Side-chain swaps in a nanobody against an eL8/eL30/eS12/Gadd45 domain protein

The target is the ribosomal protein eL8/eL30/eS12/Gadd45 domain-containing protein from a Candidatus Woesearchaeota archaeon.

Target sequence: MAKKKVSERAMQIRKLLVANKLVVGAERTVKALRNGKLSEIMVSATCADSTIERLDKYAKFSGVNVKKLRMPSDELGVVCKKPFAISVLGVLKGK

Starting nanobody, numbered sequentially along the chain: DVQLQASGGGSVQAGGSLRLSCVASQNIAGWNVLGWYRQVPGSQRERVALILGKNLFYAGSVEGRFTISRDNAKNSIYLQMNNLKPEDSAVYYCRAYDGRAYWGQGTQVTVSS

Predicted starting complex, target first:
């Protein structure tokens, strides 16, 4: 599949990480979503059904975009430089 | 209670196509989470395709060959399966979620070499 597209998304994620604009993990993302702090949510290709359903519960009424990532959770963990798999990222509202 | 009725399964030769349908007993136009799953006897049910709002997700094993879609006017969810392989043989279940999960009864797909 298109490595260039995965590379662009990975670079975008790393830029947000350096800028402290990312919330890492499903629980932290749901909390930030409930508190109105997010502009966007990204989910890995392997994100579990229960996690997707929790996100939908809050995101569908908030107007927050939920975007699919093509990479699986273990690859997303590597992109975020974490020692664990990541299934959900939240993007904090900008300044 | 929402009832989901799955159909369209059958026997087909490898390389063939099938279109599965799942009709809901109620209006599902506002529902954001819809999917197709499959199960081979002795294995856990696996997610094959998912609609989450405007986003479509596919298992790696079916990407490029399967297409999930919906027709809100017909309260229906579809799975177009092209270039079928013997490995795709399974019982296929539709699933819809709105506060709780609802499952179809399943439809058998058998792909012979």
């Amino acid at each position: 599949m298109a490595k260039k597209k995965v590379s662009e998304r990975a670079m975008q994620i790393r830029k947000l990480l350096v800028a402290n604009k990312l919330v890492v993990g499903a629980e932290r993302t749901v909390k930030a979503l409930r508190n109105g702090k997010l502009s966007e949510i990204m989910v890995s290709a392997t994100c579990a059904d229960s996690t997707i359903e929790r996100l939908d519960k809050y995101a569908k009424f908030s107007g927050v975009n939920v975007k699919k990532l093509r990479m699986p959770s273990d690859e997303l963990g590597v992109v975020c430089k974490k020692p664990f798999a990541i299934s959900v990222l939240g993007v904090l509202k900008g300044k | 209670d929402v009832q989901l009725q799955a159909s369209g399964g059958g026997s087909v030769q490898a390389g063939g196509s099938l279109r599965l349908s799942c009709v809901a007993s109620q209006n599902i136009a506002g529902w954001n989470v819809l999917g197709w799953y499959r199960q081979v006897p002795g294995s856990q049910r696996e997610r094959v395709a998912l609609i989450l709002g405007k986003n479509l997700f596919y298992a790696g094993s079916v990407e490029g060959r399967f297409t999930i879609s919906r027709d809100n006017a017909k309260n229906s969810i579809y799975l177009q399966m092209n270039n079928l392989k013997p490995e795709d043989s399974a019982v296929y279940y539709c699933r819809a979620y709105d506060g709780r999960a609802y499952w179809g009864q399943g439809t058998q797909v058998t792909v012979s070499s």

All structures here were modeled, and every binding outcome is a prediction drawn from them rather than a measurement.

Design 1. Phe57→Gln, in the binder's CDR2, reduced predicted binding relative to the starting design, the first incumbent. The phenyl ring had rested against target strand residues Val43 and Lys68. The variant could not be placed with confidence, but a polar amide probably made a poor substitute on that nonpolar surface.

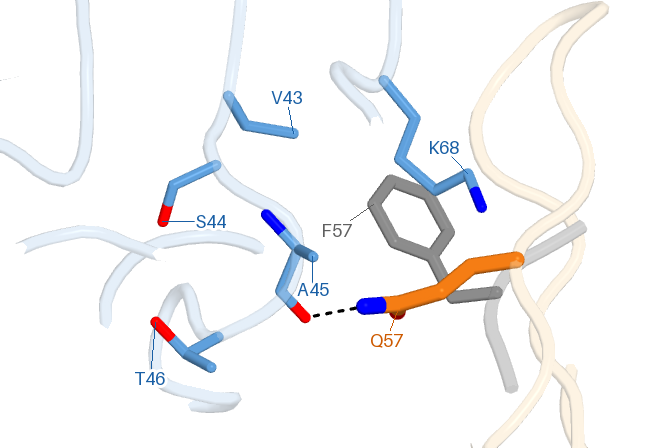
Phe57→Gln near target Val43, Ala45 and Lys68, with the old side chain gray, the new one orange and target residues blue. In every panel, a dashed line is a polar contact in that particular model; the text follows the consensus of the predictions, so the two can differ.

Design 2. Asn55→Tyr, also in CDR2, was predicted to destabilize the complex. The asparagine had hydrogen-bonded to the backbone of target Val66. No reliable pose emerged, though a bulky ring would be unlikely to reproduce a short amide's bond to a strand.

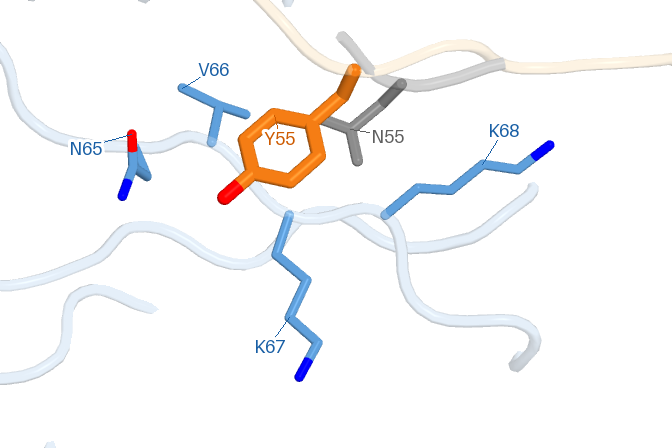
Asn55→Tyr beside target Val66, Lys67 and Lys68.

Design 3. With Arg95→Thr in CDR3, predicted binding was reduced. The arginine had formed a salt bridge with Glu53 on a target helix. Threonine has neither the charge nor the reach for that pairing, a likely explanation, although the variant's placement was uncertain.

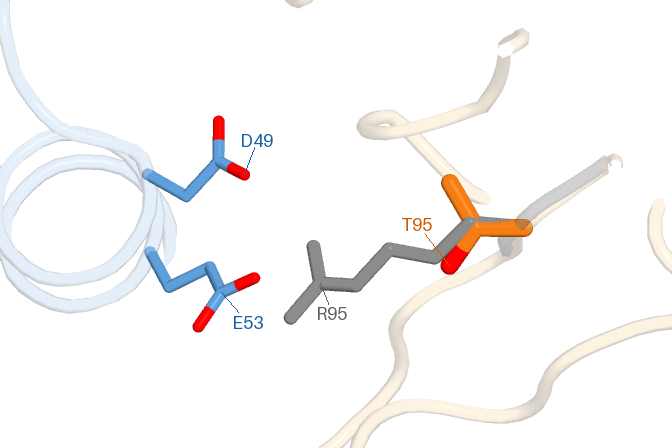
Arg95→Thr, overlaid on the incumbent's pose, with target Asp49 and Glu53.

Design 4. The CDR1 swap Asn32→Lys reduced predicted binding. Asn32 had lain against target Asp56 and hydrogen-bonded to it. Lysine might seem a natural partner for aspartate, but its length and the nearby target Lys60 may have counted against it. The model settled on no dependable arrangement.

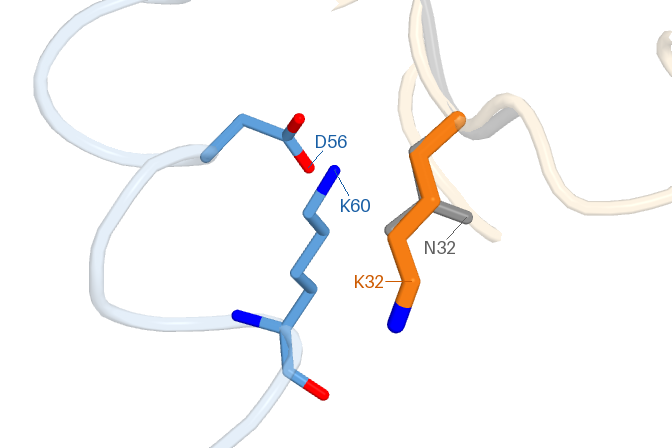
Asn32→Lys, superimposed on the incumbent's pose, with target Asp56 and Lys60.

Design 5. Asp98→Lys, in CDR3, was predicted to destabilize the complex. The aspartate had made a salt bridge with target Lys60. Reversing the charge presumably turned attraction into repulsion, though the new contacts could not be established.

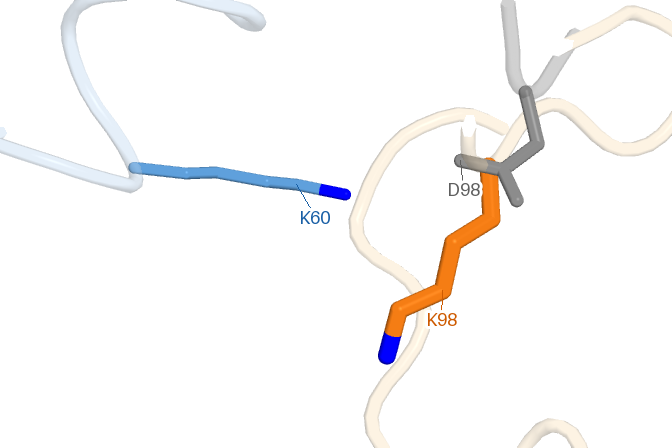
Asp98→Lys near target Lys60.

Design 6. Asn32→Asp lowered predicted binding, and the resulting pose was doubtful. Aspartate keeps asparagine's shape but lacks the amide that can donate a hydrogen bond to target Asp56, and it would bring two negative charges together. With neither charge favored here, a neutral donor seemed the better match.

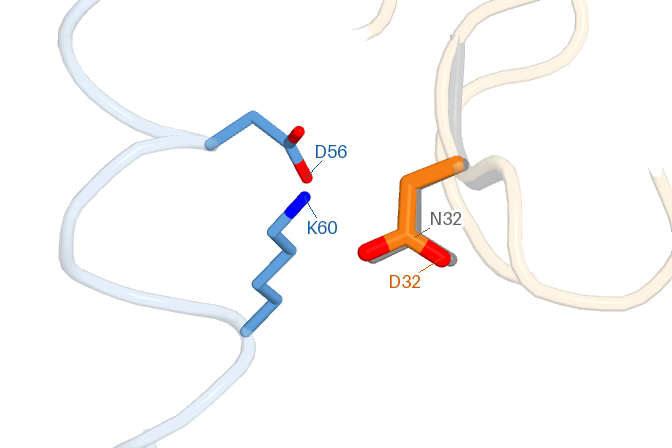
Asn32→Asp, laid onto the incumbent's pose, with target Asp56 and Lys60.

Design 7. Predicted binding fell with Arg95→Gly. Removing the side chain left nothing at this position to pair with target Glu53. The binding mode was unresolved, but the threonine and glycine results together pointed to a need for a long, positive side chain.

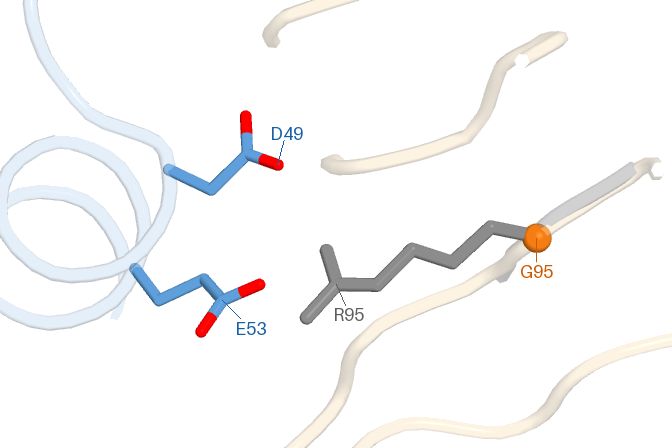
Arg95→Gly, set on the incumbent's pose, with target Asp49 and Glu53.

Design 8. Phe57→Tyr was predicted to destabilize the complex. The swap added only a hydroxyl to the ring that had covered target Val43 and Lys68. Without a trustworthy pose the cause remained open, but the site may have lacked room or a partner for a polar tip.

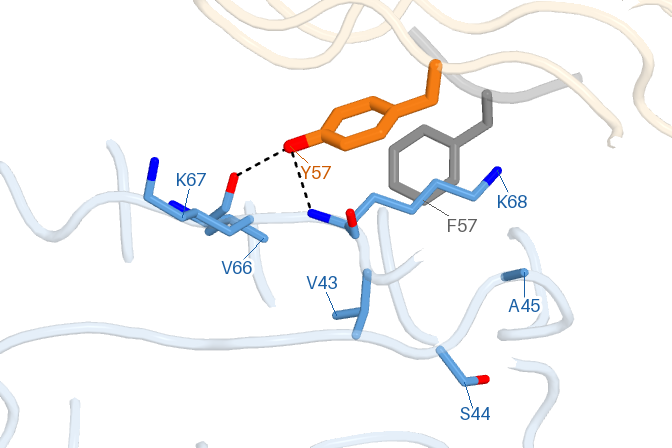
Phe57→Tyr near target Val43, Ala45 and Lys68.

Design 9. For Leu56→Tyr in CDR2, predicted binding was reduced. The leucine had only grazed target Lys68, and the variant had no well-defined placement, so the contacts did not explain the result.

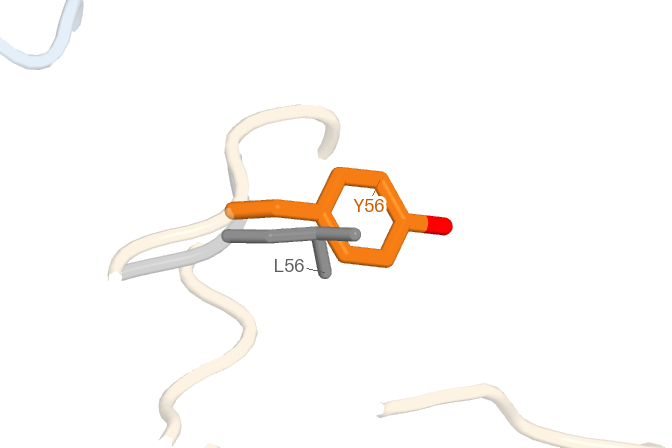
Leu56→Tyr, with no target residue close enough to be drawn.

Design 10. Asp98→Glu improved predicted binding, and this design became the incumbent. Glutamate kept the salt bridge with target Lys60, although it also brought its negative charge close to target Asp56. Elsewhere, binder Asn55 gained packing against target Lys67. The extra methylene may have let the charges pair while the nanobody settled more comfortably, outweighing the repulsion.

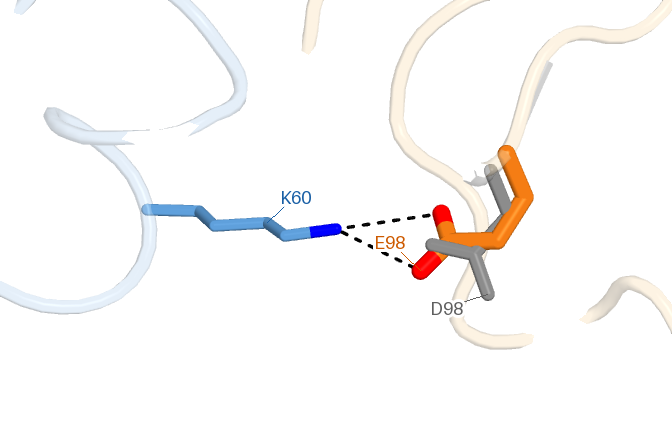
Asp98→Glu beside target Lys60.

Design 11. Tyr97→His, in CDR3, greatly improved predicted binding and was carried forward with Glu98 as the new incumbent. Both rings lay against target Glu53, so the local contacts alone did not account for the gain. Binder Phe57, however, now also reached target Ile52. The smaller ring may have allowed a closer fit across the interface.

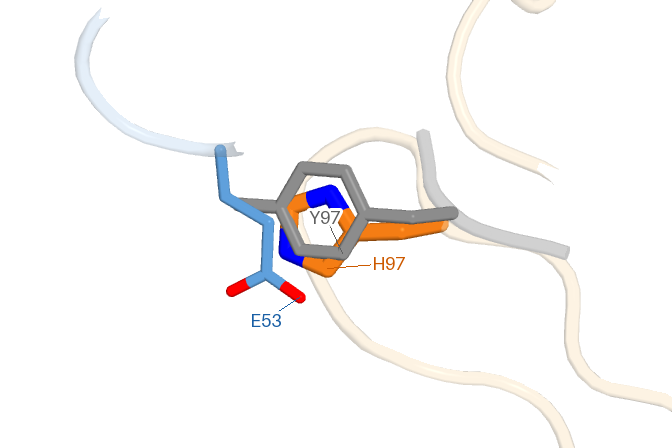
Tyr97→His beside target Glu53.

Design 12. Phe57→Arg was predicted to destabilize the complex strongly. In the incumbent, the phenyl ring covered target Val43, Ala45, Ile52 and Lys68. The variant's pose was unreliable, but a positive charge would be expected to suit neither that hydrophobic patch nor the lysine bordering it.

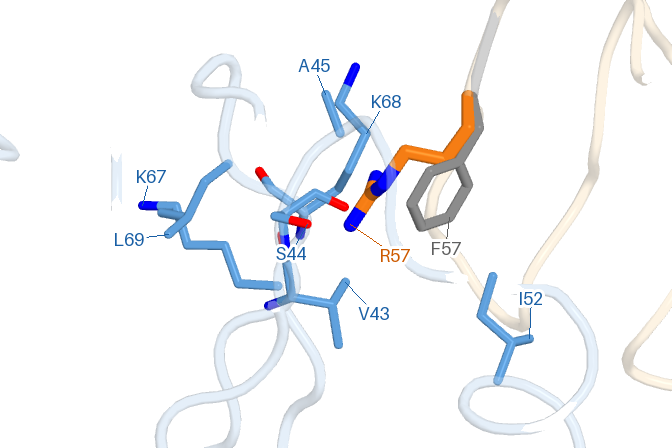
Phe57→Arg, overlaid on the incumbent's pose, with target Val43, Ala45, Ile52 and Lys68.

Design 13. With Leu56→Pro, predicted binding was sharply reduced. In the incumbent, the backbone of binder Leu56 hydrogen-bonded to target Lys68. Proline lacks a backbone NH and restricts the chain's shape, so it may have disturbed this stretch of CDR2, though no convincing pose was available to show it.

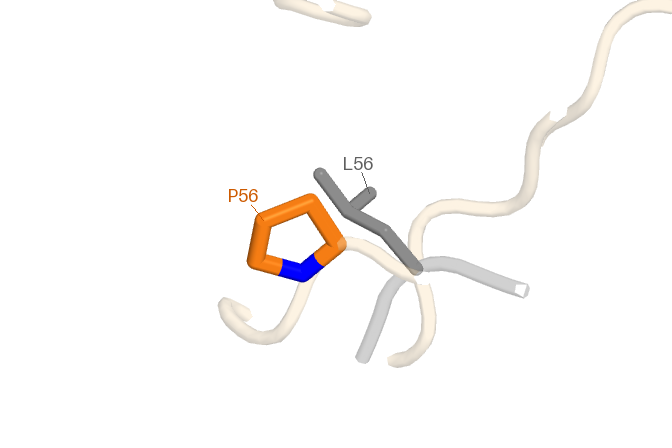
Leu56→Pro, with no target residue near enough to appear.

Design 14. Asn32→Gly greatly reduced predicted binding and left the docking uncertain. Glycine has no side chain to hydrogen-bond with target Asp56 and may also have loosened CDR1. Like the lysine and aspartate swaps, it suggested that a short, neutral amide suited this position.

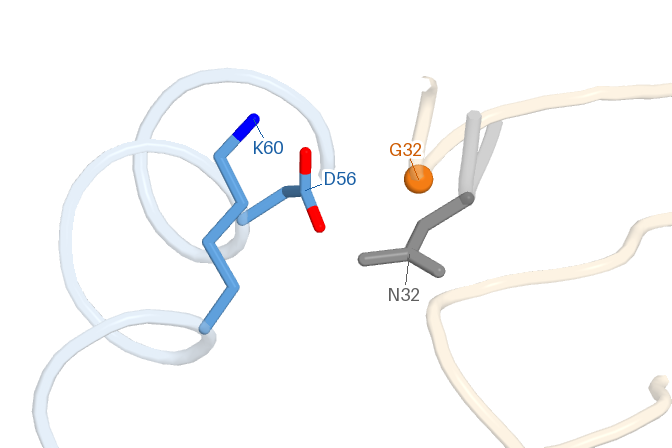
Asn32→Gly near target Asp56 and Lys60.

Design 15. Phe57→Met was predicted to destabilize the complex by a large margin. Methionine still touched target Val43, Ala45 and Lys68, but not Ile52. Binder Leu52 gained contact with target Val66, and binder Glu63 regained the starting design's salt bridge to target Arg70, yet these did not compensate. Hydrophobicity alone seemed insufficient without the ring's broad, rigid face.

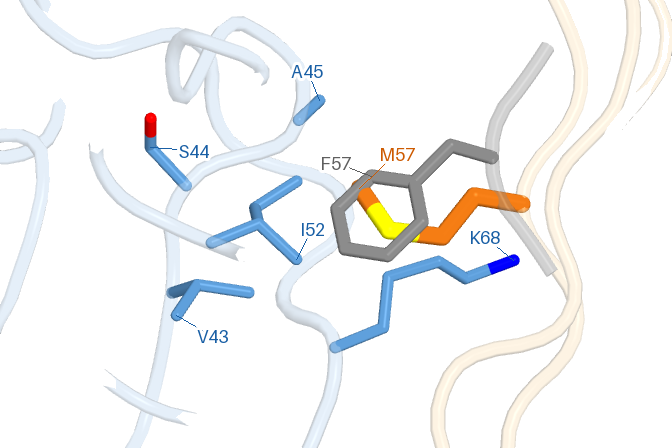
Phe57→Met with target Val43, Ala45, Ile52 and Lys68.

Design 16. Predicted binding dropped steeply with Phe57→His, and the variant could not be positioned reliably. Histidine offers a flat ring, but a smaller and more polar one, probably ill matched to target Val43, Ala45 and Ile52. Taken together, the swaps here implied that both shape and nonpolar character mattered.

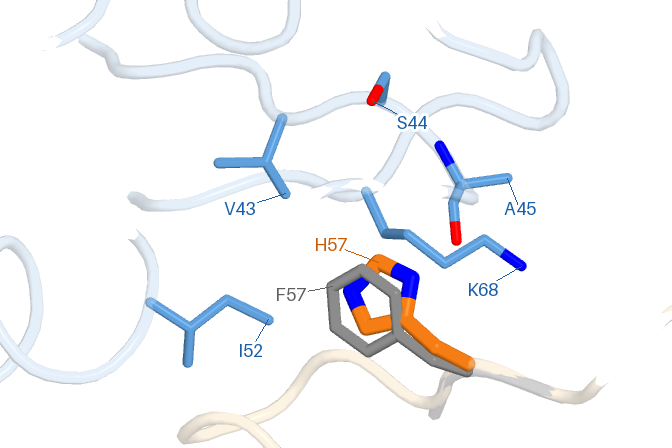
Phe57→His, superimposed on the incumbent's pose, with target Val43, Ala45, Ile52 and Lys68.

Design 17. Asn55→Tyr, now made on an incumbent carrying His97 and Glu98, greatly reduced predicted binding. By this stage the asparagine hydrogen-bonded to the backbone of target Val66 and Lys68 and nestled against Lys67 and Lys68. The tyrosine variant again lacked a credible pose. The larger penalty may have reflected how much more the asparagine was now doing.

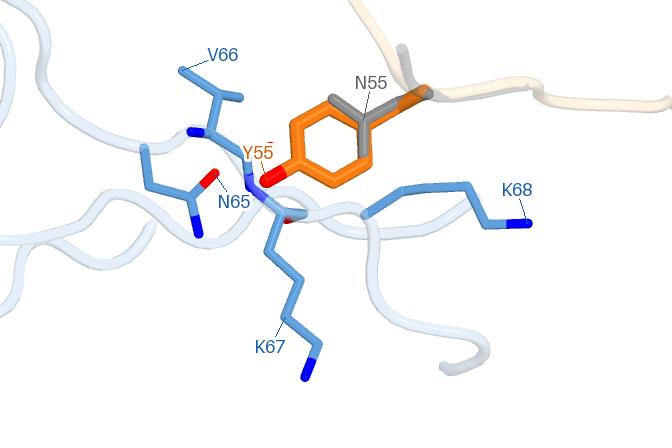
Asn55→Tyr, laid onto the incumbent's pose, with target Val66, Lys67 and Lys68.

Design 18. Leu56→Ser reduced predicted binding. Serine kept the backbone hydrogen bond to target Lys68, but its neighbors lost contacts: binder Asn55 gave up its packing on target Lys67 and its bond to the Lys68 backbone, and binder Phe57 no longer touched target Ile52. Leucine may therefore have helped hold CDR2 in shape, which would also fit the tyrosine and proline results.

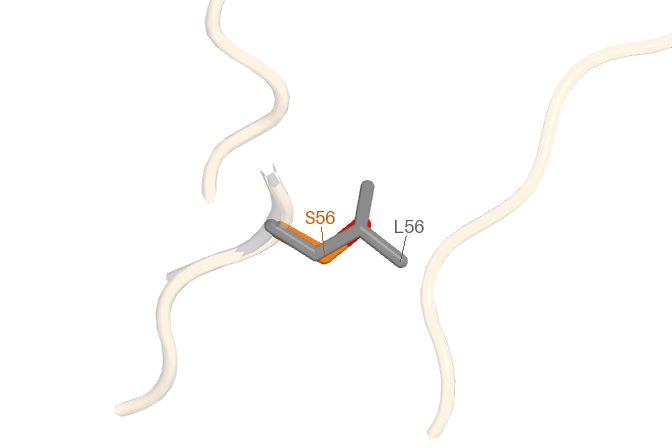
Leu56→Ser, with no target residue within drawing range.

Design 19. Leu52→Phe, in CDR2, was predicted to stabilize the complex, and the design replaced the incumbent. The leucine had touched target Ile52 and Asp56. Phenylalanine kept both contacts and added target Leu55 and Val66. The larger ring apparently filled more of the hydrophobic space between the target's helix and strand.

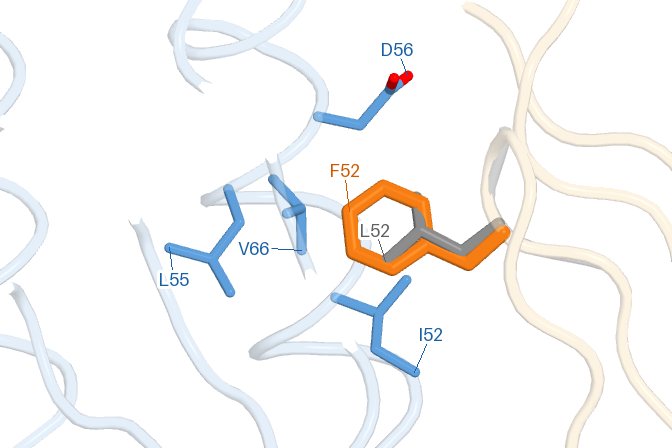
Leu52→Phe among target Ile52, Leu55, Asp56 and Val66.

The best design overall was design 19, carrying Leu52→Phe/Tyr97→His/Asp98→Glu. Its interface was modeled with confidence, and its predicted binding was greatly improved over the start.

Final sequence: DVQLQASGGGSVQAGGSLRLSCVASQNIAGWNVLGWYRQVPGSQRERVALIFGKNLFYAGSVEGRFTISRDNAKNSIYLQMNNLKPEDSAVYYCRAHEGRAYWGQGTQVTVSS

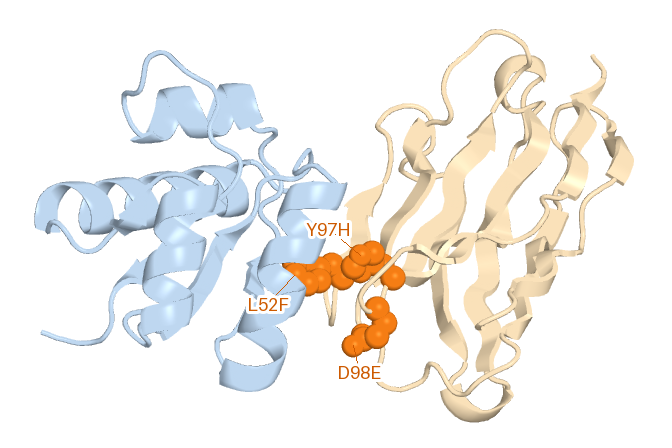
The whole final complex, with the target pale blue, the binder pale orange and the side chains that differ from the start as orange spheres.

Against this target, the predictions favored nonpolar rings on the surface formed by target Val43, Ala45, Ile52, Leu55 and Val66. Binder Phe52 and Phe57 supplied them, while Val33 and Leu50 also touched target Ile52. Along the target strand from Val66 to Lys68, they favored the compact amide of binder Asn55, with Leu56 beside it.

On the target helix, the predictions favored matched polar partners: binder Asn32 for Asp56, Arg95 for Glu53, histidine over tyrosine at binder 97 for Glu53 as well, and glutamate over aspartate at binder 98 for Lys60. Framework residues Tyr37 and Arg47 engaged target Asp49, with Arg47 also bonding to the backbone of target Cys47, but neither was varied.

In the binder, the predictions argued against polar, charged or flexible replacements for Phe57, a bulky ring at 55, and tyrosine, proline or serine at 56. They likewise disfavored a charge or glycine at 32, short neutral residues at 95, and a positive charge at 98.